A protein surface that mixes exposed hydrophobic side chains with carboxylates makes conflicting demands on a binder. The greasy groups are best covered, while the acids are costly to take out of water unless they get a polar partner in return. The site considered here posed that problem, with phenylalanines among aspartates and a glutamate on helices and adjoining loops. It belongs to a phosphopantetheine-binding protein from Streptomyces, and the binder was a nanobody. All structures and outcomes below are computed predictions, with no affinity measurements behind them.

The target sequence, possibly one domain of the full protein: MQSELDVMEKKIAALWAEALGLDSVAGDEDFFDLGGTSITAIRLLPEIAEEFGVEPSIGVIFDHPTAREMAAALAELGAEAGV

The starting nanobody: QVQLVESGGGLVQAGDSLRLSCAASGRTVNSRYAGWFRQALGKEREFVAVINLKIERTYYTDSVKGRFTISRDNAKNTVYLQMNSLKPEDTAVYYCAREEGVIAFPFYDPDSFDYWGQGTQVTVSS

Modelled complex:
Amino acid sequence: MQSELDVMEKKIAALWAEALGLDSVAGDEDFFDLGGTSITAIRLLPEIAEEFGVEPSIGVIFDHPTAREMAAALAELGAEAGV
Amino acid sequence: QVQLVESGGGLVQAGDSLRLSCAASGRTVNSRYAGWFRQALGKEREFVAVINLKIERTYYTDSVKGRFTISRDNAKNTVYLQMNSLKPEDTAVYYCAREEGVIAFPFYDPDSFDYWGQGTQVTVSS
């Protein structure tokens, strides 16, 4: 569980870094503090679905705005680290 | 209908504090975000603060960080803006806002919000 969540967290952070134009994102950094918007969040939904095998609503990003929080939320939806 | 009523505005001196309240009444709306915006004379309405009502995560425009705090009561019917260390540039009409479902627009954009109060004047003299 914890190591799978750590892998998921890092994958989410990498997706966020690319979407936001940043070199890296830490797992406790807030998507919206980093410059994220609803538009960038909507564009991330298909990438999250492809990476983790779930189809989260946009509310997952709004209510879980760090990569650490989002990893836990996606795991509750049945997401796997993807291998 | 959702009705939002601001209160707590007034005339104060630079360095003073004020606490604004926004009471919601009428039909209960399951808002994700509640926010405060302000409009100075001759300017467009601008984002001040927002709270995610589900997780209590807060966001602020840069010019008020460290001075203003948005909060809410446990029933989520009243949202507050504690304004400390007020400056003359904080002079504006302050509006509270609620949305009915955030899908496409940023929460710092006024167009993301569906319900607005009538506003309360805050005037900060030097």

Residues are numbered sequentially along each chain, without an antibody numbering scheme. In the starting model, the binder's CDR1 lay against target Phe62 and Asp63. CDR2 stretched from there past Pro65 to Asp30, Phe32, Asp33 and Glu69, while CDR3 met Phe32, Thr37 and Ser38. A script made each variant from the best design so far, called the template here. Edits always refer to binder residues.

The first variant combined Ile55→Trp and Tyr59→Gln in CDR2, and it was a much poorer predicted binder. Ile55 had rested against target Asp63 and Pro65, while Tyr59 had hydrogen-bonded to target Asp30 and lain against Phe32 and Asp33. The variant could not be placed reliably on the target. The bulky indole may have crowded its site, or glutamine may have been a poor substitute for a ring.

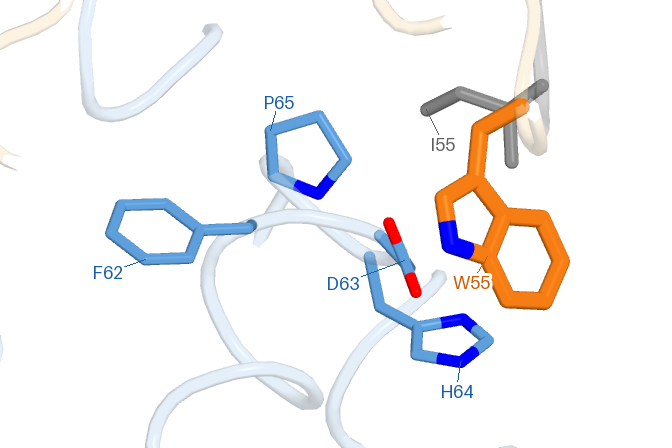
Ile55→Trp near target Asp63 and Pro65, laid onto the template's pose, with the old side chain gray, the new one orange and target residues blue. The close-ups each come from a single predicted structure, whose polar contacts are dashed; the text counts only contacts that most of the models share.

Asn52→Leu and Tyr59→Gln in CDR2, together with Pro106→Lys in CDR3, made predicted binding far weaker. Binder Asn52 had formed hydrogen bonds to the backbone of target Phe62 and to Asp63, which leucine's side chain cannot do. Pro106 had sat against target Thr37. With the Tyr59 ring also gone and no dependable pose to inspect, the loss could not be assigned to one edit.

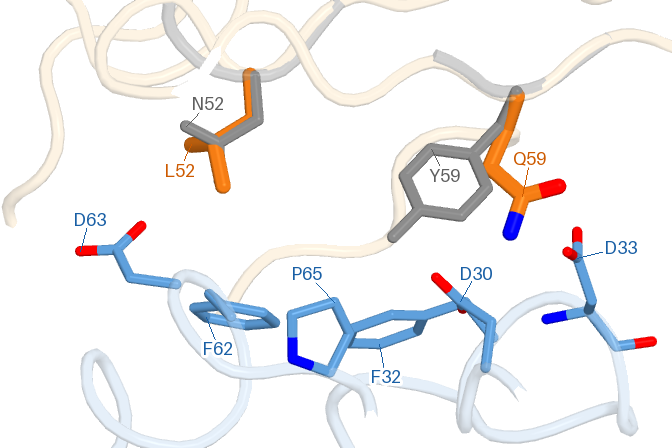
Tyr59→Gln and Asn52→Leu, laid onto the template's pose, beside target Asp30, Phe32, Phe62 and Asp63.

With Asn52→Val, Tyr59→Arg and the CDR3 edit Tyr108→Leu, the modelled interface deteriorated sharply. Tyr108 had only grazed target Thr37, so the CDR2 edits were the likelier cause. Arginine might seem a natural partner for target Asp30 and Asp33, but no settled complex emerged, and any attraction apparently failed to make up for the lost ring and amide.

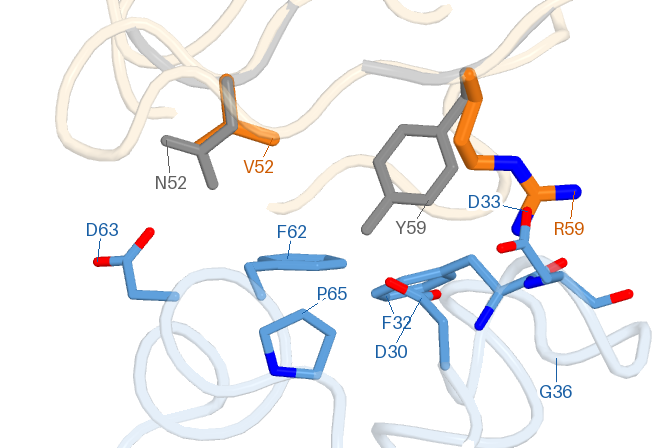
Tyr59→Arg and Asn52→Val, laid onto the template's pose, near target Asp30, Asp33, Phe62 and Asp63.

The next variant carried Tyr33→Met in CDR1 with Phe107→Trp and Tyr108→Phe in CDR3. It was expected to be a weaker binder. Tyr33 had covered part of target Phe62, and Phe107 part of target Phe32. All the replacements were hydrophobic, yet the pose became uncertain, suggesting that shape mattered as well as greasiness.

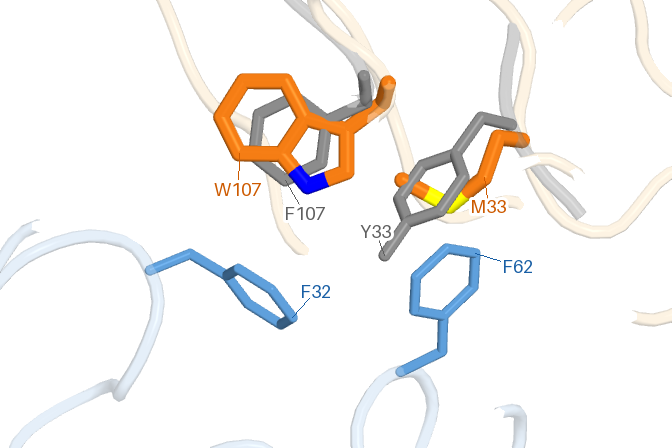
Phe107→Trp and Tyr33→Met with target Phe32 and Phe62.

Asn52→Gly, joined by Ala104→Leu and Tyr108→Arg in CDR3, was predicted to destabilize the complex severely. Ala104 had been in light contact with target Ser38 and Ile39, and Tyr108 was similarly peripheral. Glycine removed the hydrogen-bonding side chain at 52, and leucine may have needed more room than 104 offered. The model gave no trustworthy arrangement in which to check either idea.

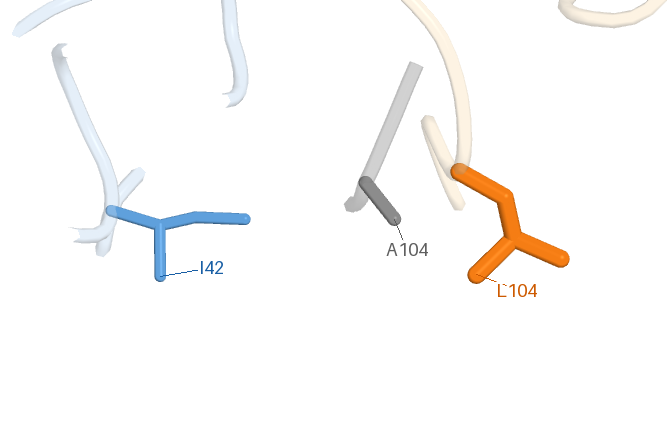
Ala104→Leu, laid onto the template's pose, near target Ile42.

Pairing Arg32→Met in CDR1 with Tyr59→His gave a far poorer predicted binder. Binder Arg32 had leaned on target Phe62 and formed a salt bridge with Asp63. Methionine offered a flexible chain without the charge. Histidine kept a ring at 59 but had less reach than tyrosine, possibly too little for target Asp30. Where this variant would sit remained unclear.

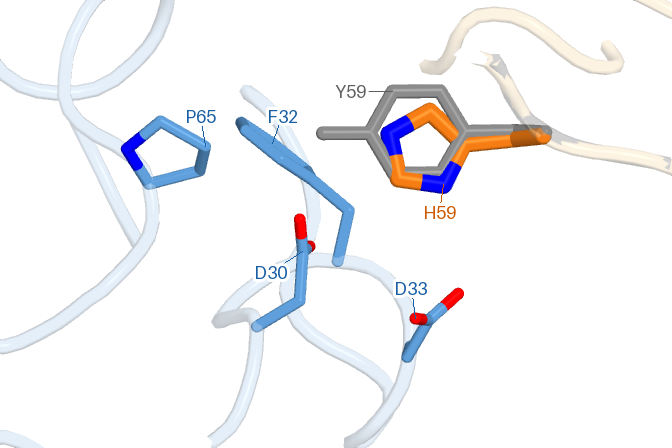
Tyr59→His, laid onto the template's pose, among target Asp30, Phe32, Asp33 and Pro65.

Predicted binding was also much weaker for Arg32→Ser, Tyr33→Met and Pro106→Lys, which yielded no credible docking geometry. Serine was probably too short to cover target Phe62 as arginine had, and the neighboring aromatic ring went at the same time. Replacing the proline next to target Thr37 may also have loosened CDR3.

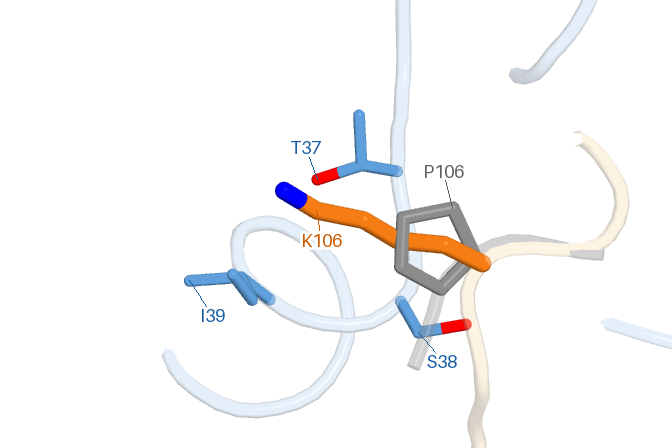
Pro106→Lys, laid onto the template's pose, near target Thr37, Ser38 and Ile39.

Arg32→Asn and Tyr33→Asn changed CDR1 alone, and the modelled interface deteriorated greatly. Both original side chains had lain on target Phe62, and short polar amides offer little surface to a phenyl ring. Although no firm pose was found, the result suggested that this loop needed to cover that hydrophobic spot.

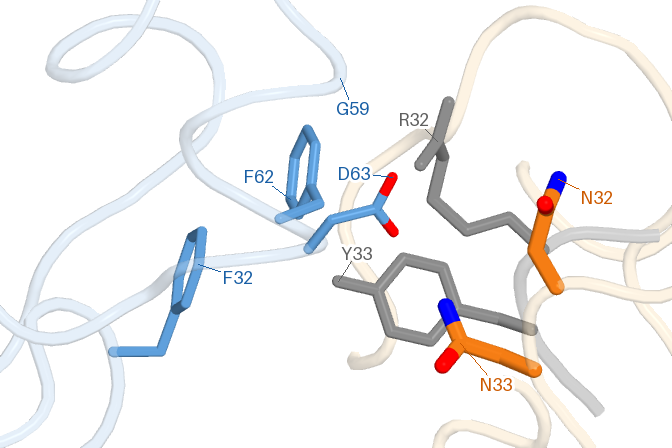
Arg32→Asn and Tyr33→Asn beside target Phe32, Gly59, Phe62 and Asp63.

A variant with Lys54→Asn in CDR2 and Val102→Gly and Phe105→Asn in CDR3 was expected to be a stronger binder. Asn54 stayed against target Asp63, trading lysine's salt bridge for a hydrogen bond. Gly102 lost valine's faint contact with target Ser38, and Asn105 merely brushed Ser38 and Ile39 where the Phe105 backbone had made a hydrogen bond. Meanwhile, the unedited binder Ile103 gained contact with target Ile58. Smaller neighbors may have let it settle, though none of the edits was tested alone. This variant became the template.

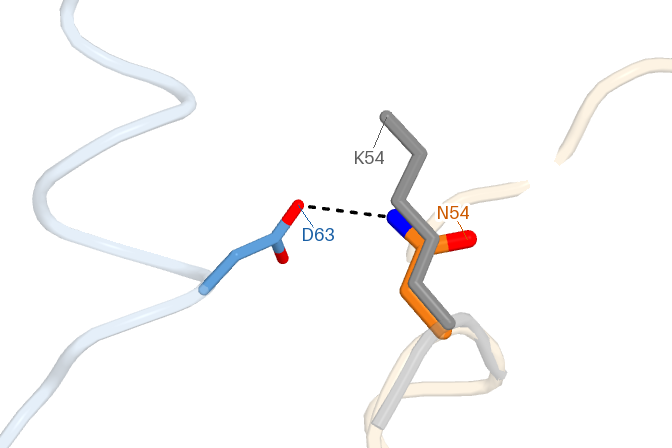
Lys54→Asn next to target Asp63.

On that template, Tyr33→His and Tyr108→Trp were predicted to destabilize the complex badly. By now Tyr33 only skimmed target Phe62, and Tyr108 only skimmed target Phe32, so those slight contacts did not explain why the pose was lost. A more polar ring at 33 or a larger one at 108 may have disturbed the binder's own loops.

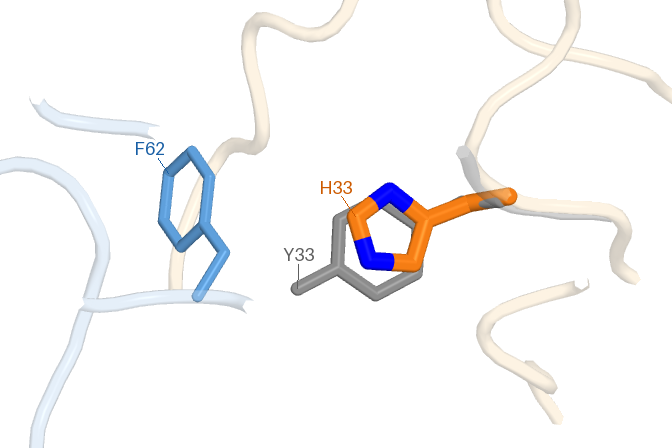
Tyr33→His, laid onto the template's pose, near target Phe62.

Arg32→Tyr and Tyr33→Phe, both in CDR1, gave a better predicted binder. Tyr32 kept contact with target Phe62 while giving up the salt bridge to Asp63. Phe33 now nestled against both target Phe32 and Phe62. The pose shifted, and binder Ile103 came to rest on target Phe32 and Thr37, with a backbone-to-backbone hydrogen bond to Ser38. In exchange, binder Asn52 lost its hydrogen bond to Asp63, Asn54 no longer pressed against that residue, and Tyr59 left target Phe32. Better burial of the target's rings and the new backbone pairing plausibly outweighed these losses. Both edits were carried forward.

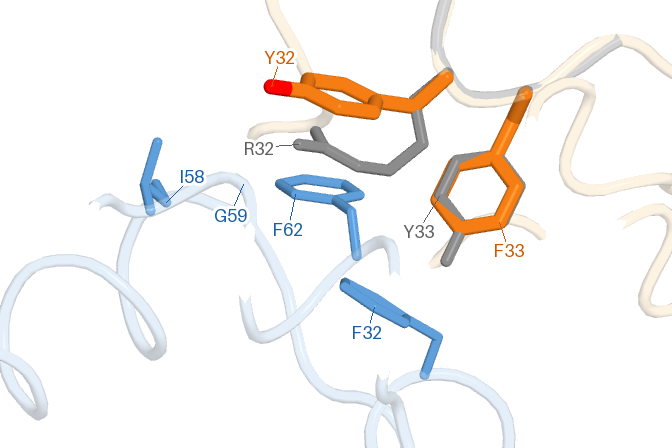
Arg32→Tyr and Tyr33→Phe with target Phe32, Ile58, Gly59 and Phe62, the old binder laid onto the new pose.

Predicted binding became far weaker with Arg57→Ser in CDR2 and Asn105→His in CDR3, and the nanobody had no well-defined position. Arg57 had lain along target Pro65 and formed salt bridges with Asp30 and Glu69, a job for which serine has neither the length nor the charge. Since Asn105 had scarcely touched target Thr37, losing the arginine was the more likely cause.

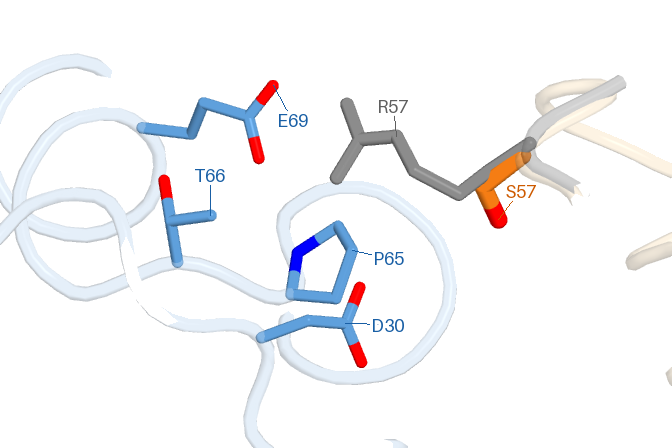
Arg57→Ser, laid onto the template's pose, near target Asp30, Pro65, Thr66 and Glu69.

Asn52→Ile with Asn105→Gly was expected to be a much weaker binder. Even after the shift in pose, Asn52 had kept its hydrogen bond to the backbone of target Phe62. Isoleucine could not supply that bond, and glycine at the lightly engaged 105 may have made CDR3 floppier. No convincing complex was obtained.

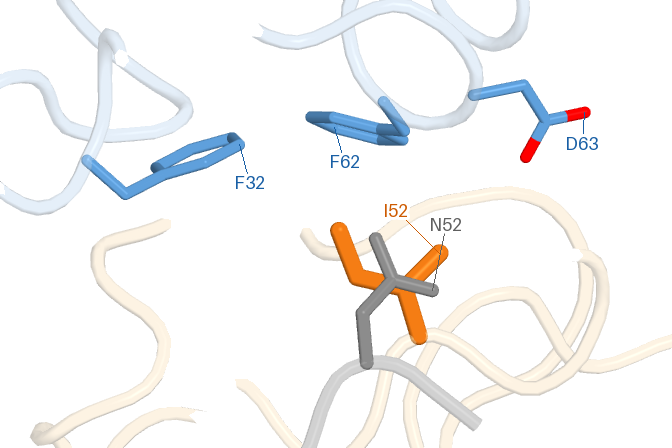
Asn52→Ile beside target Phe32, Phe62 and Asp63.

Asn52→Tyr and the CDR3 edit Ile103→Phe produced a poorer predicted binder. Tyr52 hydrogen-bonded to target Asp30 and lay against Phe32 and Pro65, but the bond to the Phe62 backbone was gone. Phe103 retained the backbone bonds to target Ser38 and the contacts with Phe32 and Thr37, and added packing against Ser38 and Phe62. Binder Pro106 came away from Thr37. The new contacts apparently did not compensate for those displaced.

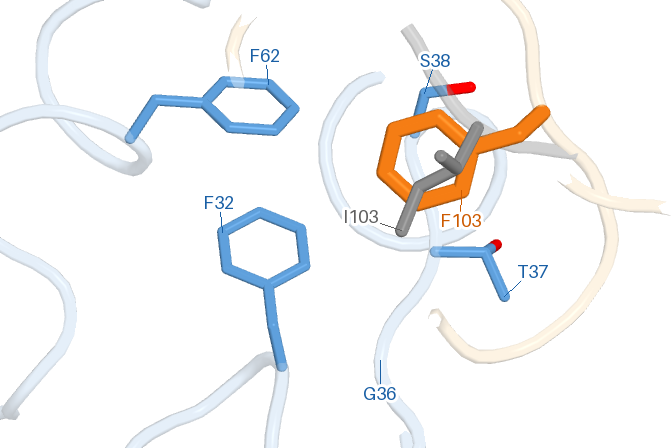
Ile103→Phe among target Phe32, Gly36, Thr37, Ser38 and Phe62.

The modelled interface deteriorated steeply under Tyr32→Trp and Phe33→Met in CDR1 plus Phe107→Gln in CDR3. The template's rings at 32 and 33 had covered target Phe62 and Phe32, and its Phe107 had sat on target Phe32 and Asp33. Making one larger, one flexible and one polar probably broke up this aromatic cluster, although the pose was too uncertain to show how.

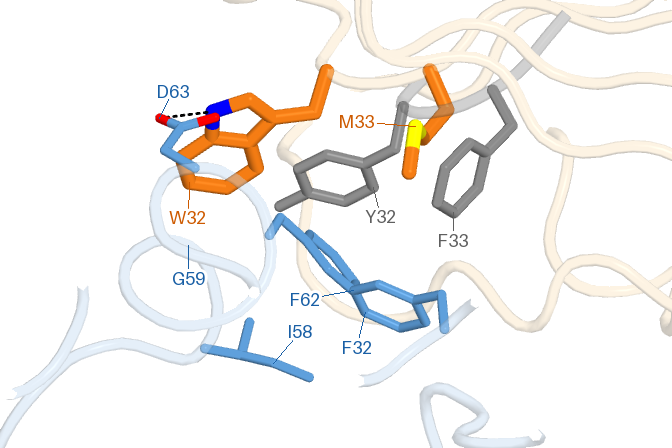
Tyr32→Trp and Phe33→Met near target Phe32, Ile58, Gly59, Phe62 and Asp63.

Asn52→Tyr returned alongside Gly102→Ala and Ile103→Arg in CDR3, and predicted binding was weaker. Tyr52 again exchanged the bond to the target's Phe62 backbone for contacts with Asp30, Phe32 and Pro65. Ala102, like the glycine, made only glancing contacts. Arg103 formed backbone hydrogen bonds with target Thr37, Ser38 and Ile39 but lacked isoleucine's packing on Phe32 and Thr37, and binder Pro106 again left Thr37. The extra hydrogen bonds seemed insufficient to offset these losses.

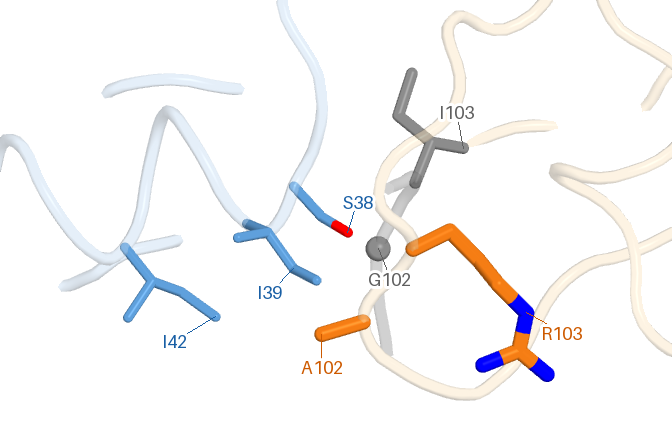
Ile103→Arg and Gly102→Ala near target Ser38, Ile39 and Ile42, the old binder laid onto the new pose.

Phe107→Tyr and Phe113→Tyr, both in CDR3, were predicted to stabilize the complex. Tyr107 kept its ring against target Phe32 and Asp33 and added a hydrogen bond to Asp33. Position 113 had no lasting target contact before or after, so 107 was the likelier source of the gain, though it was not isolated. The improvement came even as binder Ile103 lost contact with target Thr37, and Pro106 with Gly35 and Thr37. Both edits were kept.

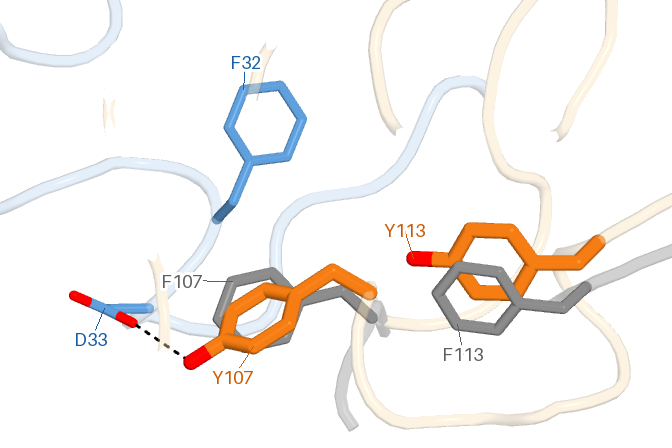
Phe107→Tyr and Phe113→Tyr, shown with target Phe32 and Asp33.

That variant was the best overall, a far better predicted binder than the start, with a confidently modelled interface. It carried Arg32→Tyr, Tyr33→Phe, Lys54→Asn, Val102→Gly, Phe105→Asn, Phe107→Tyr and Phe113→Tyr.

Its sequence: QVQLVESGGGLVQAGDSLRLSCAASGRTVNSYFAGWFRQALGKEREFVAVINLNIERTYYTDSVKGRFTISRDNAKNTVYLQMNSLKPEDTAVYYCAREEGGIANPYYDPDSYDYWGQGTQVTVSS

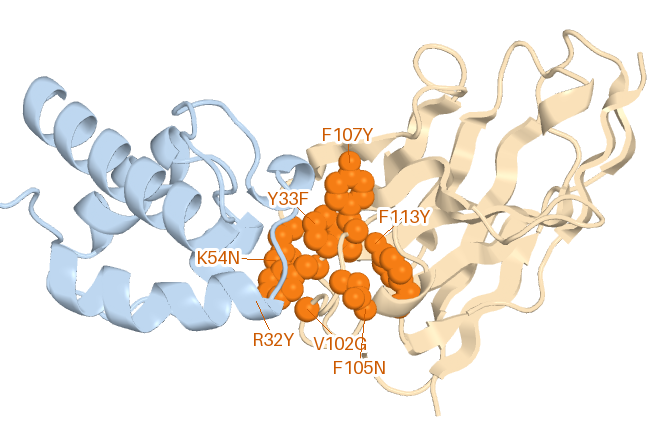
The final complex, with the target pale blue, the binder pale orange and side chains that differ from the start as orange spheres.

For this target, the predictions favor covering Phe32 and Phe62 with well-fitted hydrophobic side chains and giving the nearby acids polar partners. On the binder, that means tyrosine at 32 against target Gly59 and Phe62, phenylalanine at 33 across both target rings, and isoleucine at 103 touching the same rings while its backbone pairs with Ser38. Tyrosines at 59 and 107 combine packing with hydrogen bonds to target Asp30 and Asp33, respectively. In CDR2, the models also favor Asn52 for the target's Phe62 backbone, Asn54 for Asp63, Ile55 against Asp63 and Pro65, and a long, positive Arg57 between Asp30 and Glu69.

The predictions argue against replacing binder Asn52 or Tyr59, shortening Arg57, putting small polar residues at 32 and 33, using methionine at 33, or adding tryptophan bulk at the interface. These cautions come from combined edits, so each is tentative for its own position. Salt bridges to target Asp63 appeared dispensable when a hydrogen bond to it remained and the neighboring phenylalanines were well covered.